# Side-chain swaps in a nanobody against a bacterial protein

The target is a pyridoxamine 5'-phosphate oxidase N-terminal domain-containing protein from Actinomycetota, possibly just one domain of it, and the binder is a nanobody. All structures and binding outcomes here are computed rather than measured.

Target sequence: MAIADEQFISFTTFRRSGEAVATPTWVVAVSDGRVGFWTAMDTGKTKRLAHTPRVLLQPSDRRGKVKDSTTPVEGTAEMVRSGALFDEVQGRVREKYGFMTKVTKVLSTLGPQGRKGLTYADTVVLVRLAEQAG

Starting design: QLQLVESGGGLVQAGGSMRLSCAASGTIDDYIMGWHRQAPGKQRELVAKIFIDRTGYDDSVKGRFTISRDNTKNTVYLQMNSLKVEDTAVYYCAAEPEDMPFIPYWGQGTQVTVSS

Modelled complex:
Amino acid sequence: MAIADEQFISFTTFRRSGEAVATPTWVVAVSDGRVGFWTAMDTGKTKRLAHTPRVLLQPSDRRGKVKDSTTPVEGTAEMVRSGALFDEVQGRVREKYGFMTKVTKVLSTLGPQGRKGLTYADTVVLVRLAEQAG
Amino acid sequence: QLQLVESGGGLVQAGGSMRLSCAASGTIDDYIMGWHRQAPGKQRELVAKIFIDRTGYDDSVKGRFTISRDNTKNTVYLQMNSLKVEDTAVYYCAAEPEDMPFIPYWGQGTQVTVSS
Repeated sequence: MAIADEQFISFTTFRRSGEAVATPTWVVAVSDGRVGFWTAMDTGKTKRLAHTPRVLLQPSDRRGKVKDSTTPVEGTAEMVRSGALFDEVQGRVREKYGFMTKVTKVLSTLGPQGRKGLTYADTVVLVRLAEQAG
Repeated sequence: QLQLVESGGGLVQAGGSMRLSCAASGTIDDYIMGWHRQAPGKQRELVAKIFIDRTGYDDSVKGRFTISRDNTKNTVYLQMNSLKVEDTAVYYCAAEPEDMPFIPYWGQGTQVTVSS
């Protein structure tokens, strides 16, 4: 099963030390052959990607437990915050995951700062997967 | 699986202060971390959330409680000042993935009792 066909992936970025940091994310296919998902600006993963674009992607459940009999796929990530590919990924995430995108926004807000509080989905990560051997 | 363990609860007089800690078994950098509480006979309610250095609070605790995190120790804190009897509850740590925050990991909770 292709990475873009998974509901969830474990997405790994790296500290400067080389220490791996993994979290579950959504994933969609991108028209240019990459895969993508949305995230928040100034996150830990976006700060790590700014200095180390190497990533690992592995099929997982929604809590990040990797699927049996799978191995990580290497990739190279870049970030975009506007433009055609940004809009495409935003649209594809909303299409694939439907109303859950509205539910997650509501759950991430609190109190009087709710409408201006914690923000996500303002950055798109695009990943070029490494070619498989052969 | 990420596991969360709360500590620091106990008995405190009204007007007092208390600091709760939540130790995670793995990296929390890319998680929205939060504190919830459940008072006797009530539903569990959100108290505070932190995402990186951005915070949000329930109106009932704003100005009195402060959430913070130390990613190098994989630990989240709740500093509770000017405690009131109505703050009495079991306090739970929660972790949600930042990109799909709808099913949190939960700790087992720590009891906070504020006496008058």

Numbering runs sequentially along each chain, without an antibody scheme.

The starting design meets the target with all three binding loops. In CDR1, Asp29 and Asp30 form salt bridges with target Arg48. CDR2 touches target Thr43, Leu107 and Leu110. In CDR3, Glu98 and Asp99 both pair with target Lys45, while the binder's Met100 lies against target Phe8, Pro24, Thr25 and Trp26. Each variant is built on the running best, initially this design.

1. Swapping threonine 27 to asparagine in CDR1 and isoleucine 52 to leucine in CDR2 produces predicted binding equivalent to the running best. Asn27 rests on target Val21 and Leu52 on target Thr43, which the old side chains only grazed. The closer contact brings no net advantage, and neither swap is kept.

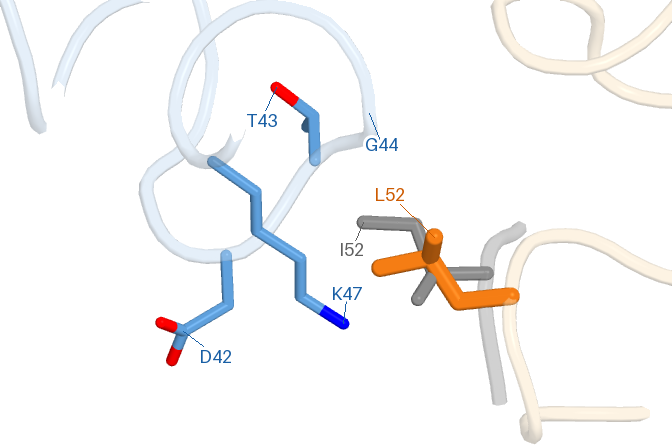
Isoleucine 52 to leucine near target Asp42 and Thr43, with the old side chain gray, the new one orange and target residues blue. Each close-up shows one of several predicted models, with close polar atoms joined by dashes; the description keeps to bonds found in a majority of the models.

2. The glycine 56 to aspartate variant, in CDR2, is predicted to bind about as tightly as the running best. Glycine only brushes target Leu110, and aspartate finds no lasting partner. The starting design stays.

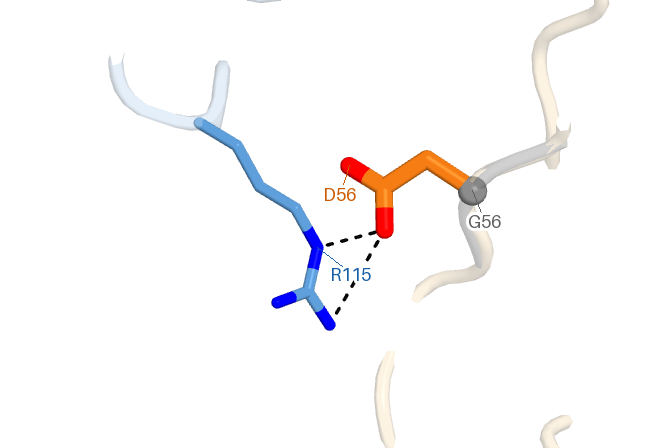
Glycine 56 to aspartate near target Arg115, with the old binder laid onto the new pose.

3. The glutamate 98 to aspartate variant, in CDR3, gains predicted affinity. The shorter acid keeps the hydrogen bond to target Thr39 and the salt bridge to target Lys45, and adds a hydrogen bond to the backbone of target Ala40. The binder's Asp29 also gains a backbone hydrogen bond with target Gly44, and its Asp30 a salt bridge with target Lys45. Removing one methylene may let both loops settle closer. Asp98 is carried forward.

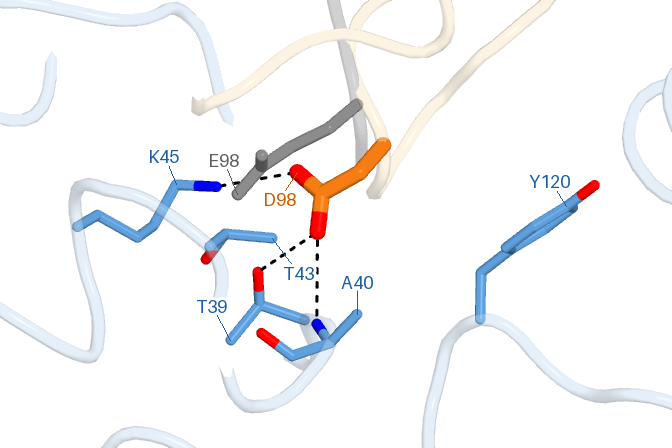
Glutamate 98 to aspartate, with target Thr39, Ala40 and Lys45.

4. With methionine 100 to valine and proline 101 to isoleucine in CDR3, affinity is expected to stay level with the running best. Valine keeps target Trp26 but gives up the rest of methionine's patch, while isoleucine takes over proline's contact with target Thr104. The binder shifts, trading CDR1 contacts at target Gly44 for others at Arg15 and Val21, which may compensate. Neither swap is kept.

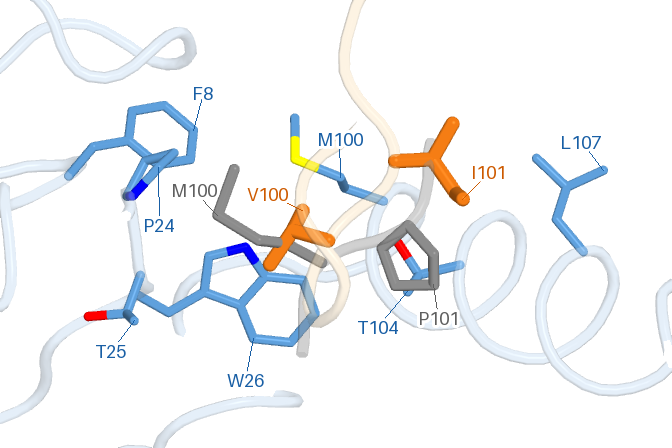
Methionine 100 to valine and proline 101 to isoleucine, with target Phe8, Trp26 and Thr104.

5. The predicted affinity of the arginine 54 to valine variant, in CDR2, comes out behind the running best. Both side chains lie against target Leu118, so the local contacts do not explain the drop. Farther off, the binder's Asp98 loses its hydrogen bond to target Ala40, which may contribute. Arg54 stays.

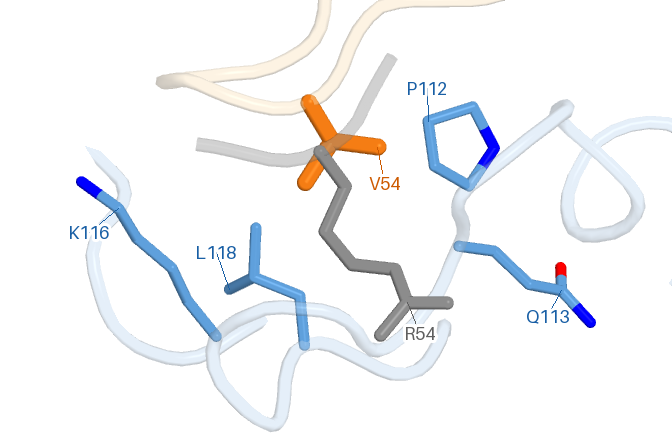
Arginine 54 to valine, with target Lys116 and Leu118.

6. Swapping aspartate 30 to proline in CDR1 produces far looser predicted binding. Aspartate hydrogen-bonds to the backbone of target Gly44 and Lys45 and forms salt bridges with Lys45 and Arg48, a natural fit for a small acid at a positively charged stretch of helix. Proline's side chain can do neither, and it constrains the loop. No reliable pose emerges, and the swap is dropped.

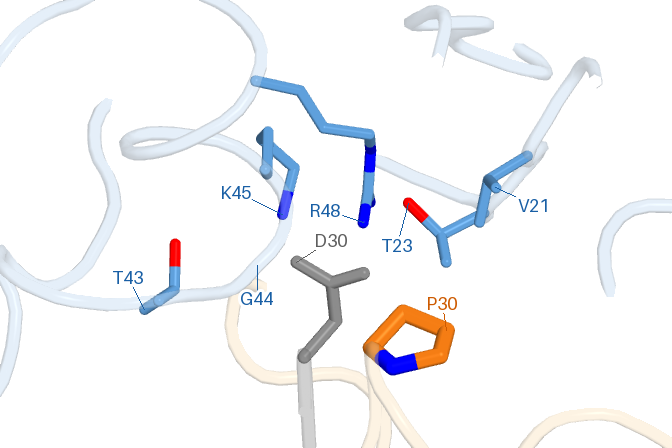
Aspartate 30 to proline, with target Gly44, Lys45 and Arg48.

7. The aspartate 30 to tryptophan variant is predicted to bind far less tightly than the running best. It cannot be placed on the target with confidence, so its contacts are unknown. Losing the charge and hydrogen bonds probably hurts, and the large ring may also crowd the site. Asp30 stays.

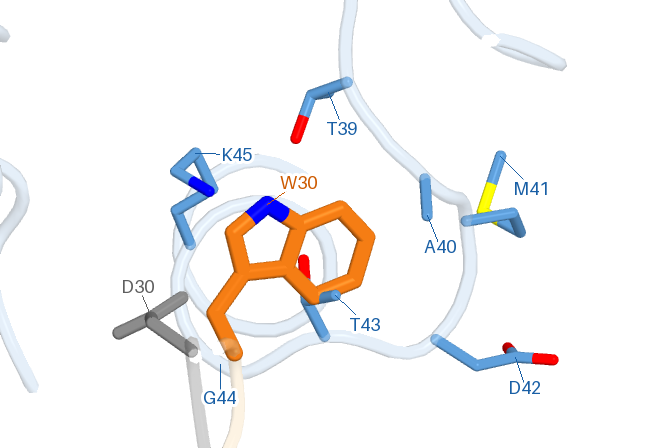
Aspartate 30 to tryptophan, laid onto the earlier design's pose, with target Thr43, Gly44 and Lys45.

8. The variant combining aspartate 29 to histidine with aspartate 30 to tyrosine loses a great deal of predicted affinity. Both CDR1 acids that paired with target Arg48 are gone, and no dependable pose remains. The swaps cannot be separated here, though the earlier variants suggest that replacing Asp30 could be enough. Both are dropped.

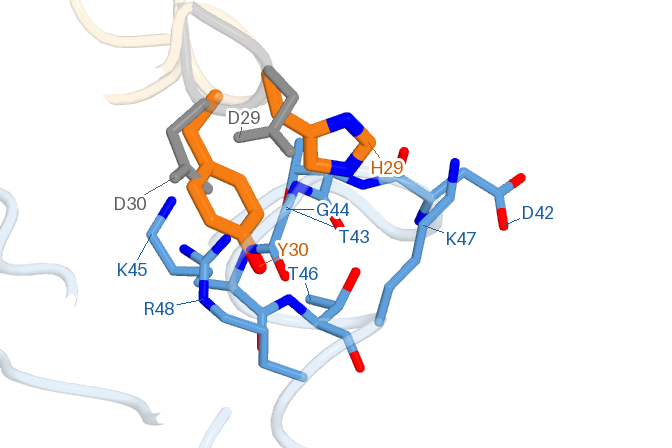
Aspartate 29 to histidine and aspartate 30 to tyrosine, laid onto the earlier design's pose, with target Gly44, Lys45 and Arg48.

9. With phenylalanine 102 to methionine in CDR3, affinity is expected to hold level. Both residues lean on the target's Trp26 and Met100, so a flexible hydrophobic chain seems to serve as well as the ring. The running best is unchanged.

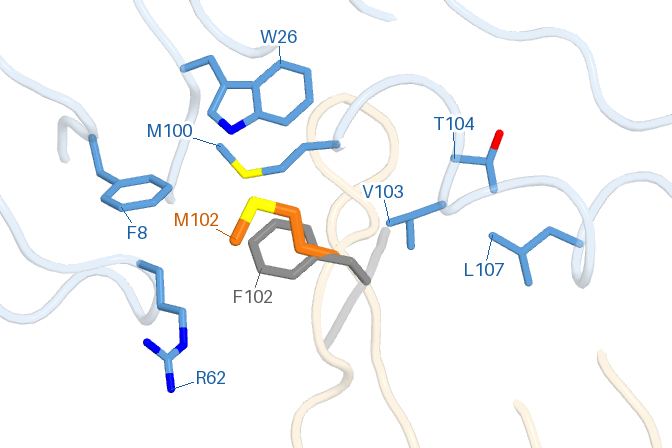
Phenylalanine 102 to methionine, with the target's Trp26 and Met100.

10. The predicted affinity of the variant with glycine 56 to glutamate and phenylalanine 102 to glycine comes out ahead of the running best. Glu56 reaches target Leu110, while Gly102 gives up the ring's contacts and only skims target Thr104. The binder's Arg54 also moves from target Leu118 to Tyr120. Glycine may let CDR3 relax, but this variant alone cannot assign the credit. Both swaps are carried forward.

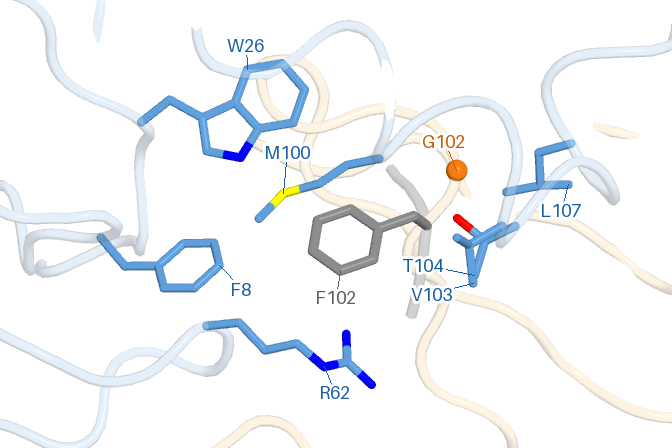
Phenylalanine 102 to glycine, with the target's Trp26, Met100 and Thr104.

11. Swapping aspartate 30 to methionine produces looser predicted binding than the running best. Methionine lies along target Val21, Thr23 and Lys45, but makes none of the acid's salt bridges or hydrogen bonds. Nonpolar contact apparently cannot replace them, and Asp30 stays.

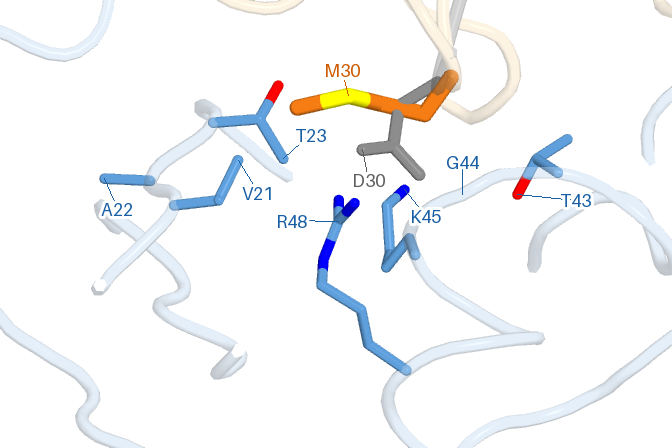
Aspartate 30 to methionine, with target Val21, Thr23, Lys45 and Arg48.

12. The glutamate 96 to tyrosine variant, in CDR3, is predicted to bind less tightly than the running best. Tyrosine sits against target Leu107, which glutamate hardly reached, but the binder's Asp98 loses its hydrogen bonds to target Thr39 and Ala40. The ring may gain its contact by disturbing more valuable ones nearby. It is not kept.

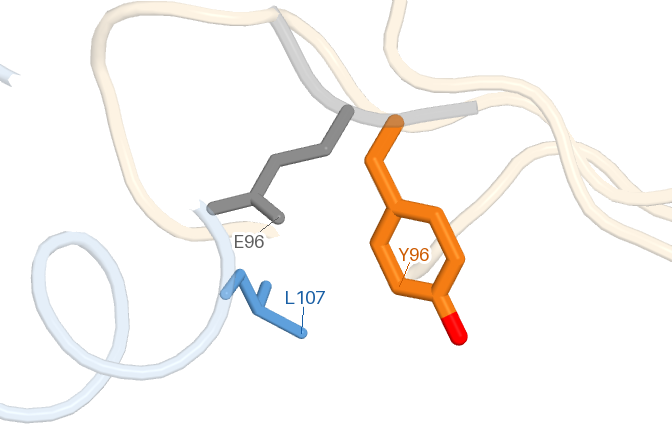
Glutamate 96 to tyrosine, with target Leu107.

13. The aspartate 99 to serine variant, in CDR3, gains a great deal of predicted affinity. Serine gives up the salt bridge to target Lys45 and forms a hydrogen bond to the backbone of target Pro24, keeping the contacts with target Thr25, Trp38 and Thr39. Elsewhere, the binder's Leu2 and Tyr105 gain hydrogen bonds with target Arg63 and Arg62, respectively. Since the binder's Asp30 and Asp98 already pair with that lysine, a small neutral hydroxyl may suit this spot better than another acid. Ser99 is carried forward.

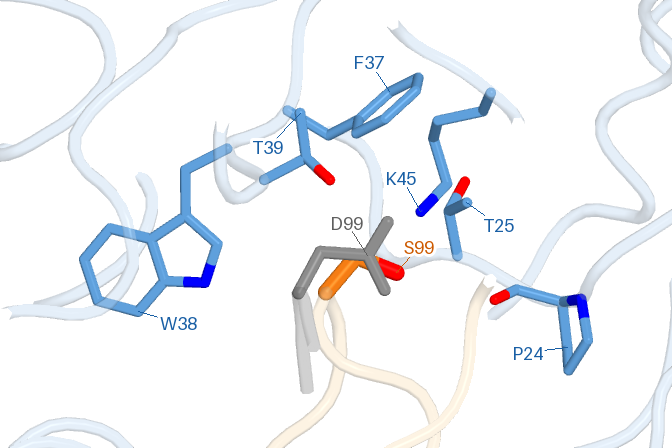
Aspartate 99 to serine, with target Pro24, Thr25, Trp38 and Lys45.

14. With tyrosine 31 to glutamine in CDR1, affinity is expected to sink far below the running best. Tyrosine only grazes target Thr23 and Pro24, and glutamine holds no stable contact, too small a difference to explain the loss. The binder does shift, so the ring may help hold the loops in shape. Tyr31 stays.

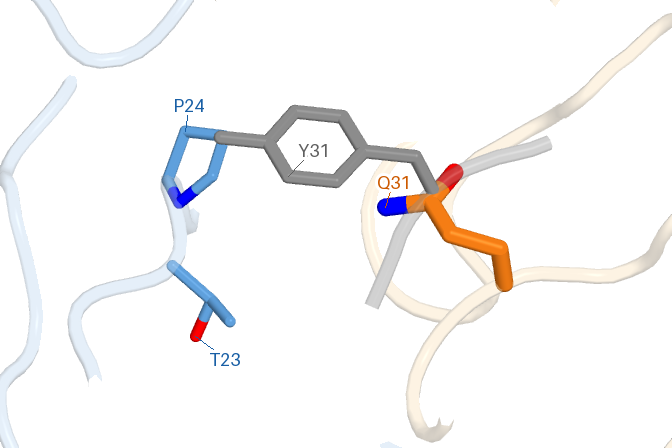
Tyrosine 31 to glutamine, with target Thr23 and Pro24.

15. The predicted affinity of the methionine 100 to leucine variant comes out far behind. Leucine touches the same target residues, Phe8, Pro24, Thr25 and Trp26, but the binder's Ser99 and Leu2 lose their backbone hydrogen bonds to target Trp38 and Arg63. Leucine's shape may displace the loop. Valine was tolerated here in an earlier design, alongside a second swap and a shifted pose, so the fit probably depends on context. Methionine stays.

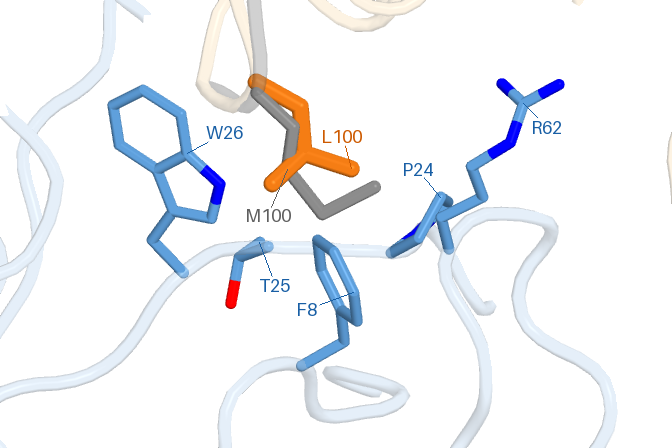
Methionine 100 to leucine, with target Phe8, Pro24, Thr25 and Trp26.

16. Swapping glutamate 56 to aspartate produces equivalent predicted binding. The shorter acid no longer holds onto target Leu110, suggesting that this contact adds little. Glu56 remains.

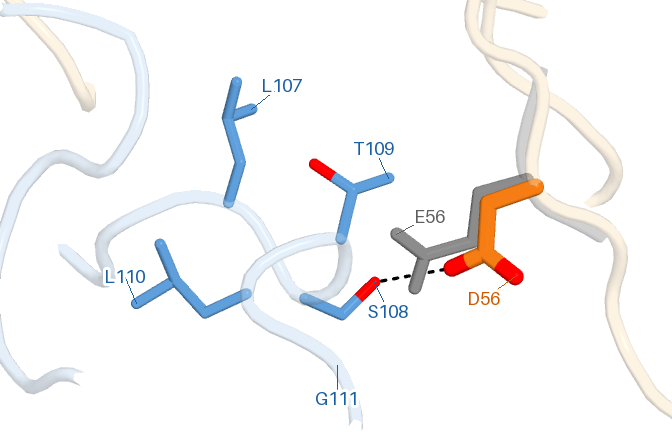
Glutamate 56 to aspartate, with target Leu107 through Gly111.

17. The aspartate 29 to glutamate variant is predicted to bind about as tightly as the running best. Glutamate loses the backbone hydrogen bond with target Gly44, but still touches that residue and pairs with target Arg48. Either acid seems to serve, and Asp29 remains.

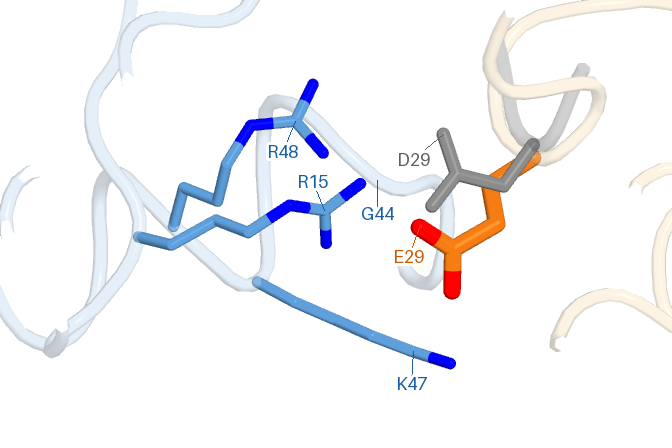
Aspartate 29 to glutamate, with target Gly44 and Arg48.

18. The glutamate 56 to glycine variant keeps its predicted affinity. Glycine makes only glancing contact with target Leu110, and the binder's framework Leu46 now rests there. Because this reverses half of variant 10 at no clear cost, Gly102 is the likelier source of that gain. The running best is unchanged.

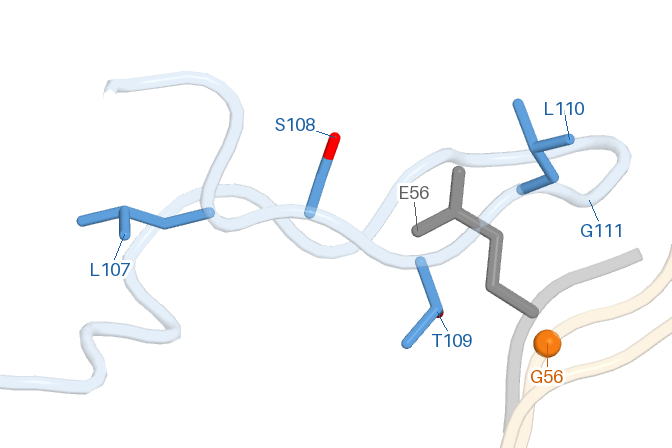
Glutamate 56 to glycine, with target Leu107 through Gly111.

The best design overall is variant 13, which carries glycine 56 to glutamate, glutamate 98 to aspartate, aspartate 99 to serine and phenylalanine 102 to glycine. It is predicted to bind far more tightly than the start, with a confidently modelled interface.

Final design: QLQLVESGGGLVQAGGSMRLSCAASGTIDDYIMGWHRQAPGKQRELVAKIFIDRTEYDDSVKGRFTISRDNTKNTVYLQMNSLKVEDTAVYYCAAEPDSMPGIPYWGQGTQVTVSS

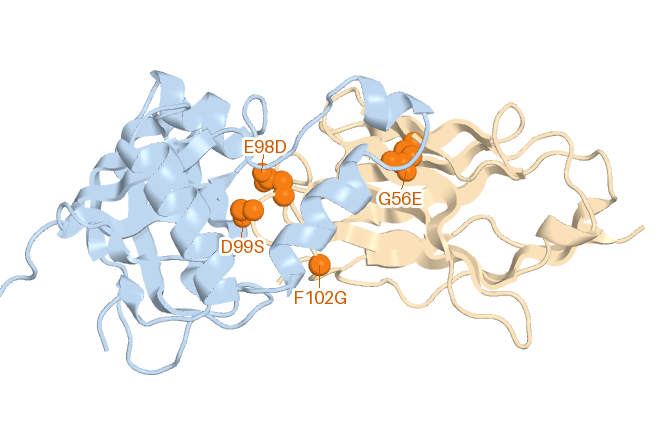
The whole final complex, with the target pale blue, the binder pale orange and the side chains that differ from the start as orange spheres.

Against this target, the predictions favor short acids at binder positions 30 and 98, where they pair with target Lys45 and hydrogen-bond to the nearby backbone. Position 29 can offer either acid to target Arg48. Position 99 does much better with a small neutral serine than with aspartate, and methionine at 100 suits the patch around target Phe8 and Trp26. Position 102 needs no large hydrophobic group and probably prefers glycine, while position 56 accepts glycine or either acid.

The predictions argue against replacing the binder's Asp30 with proline or a hydrophobic residue, and against tyrosine at 96 or leucine at 100. They also favor keeping the binder's Tyr31 and Arg54, which seem to matter more than their contacts suggest. Extra hydrophobic contact appears to be a poor trade when it costs the hydrogen bonds along target Thr39 to Lys45.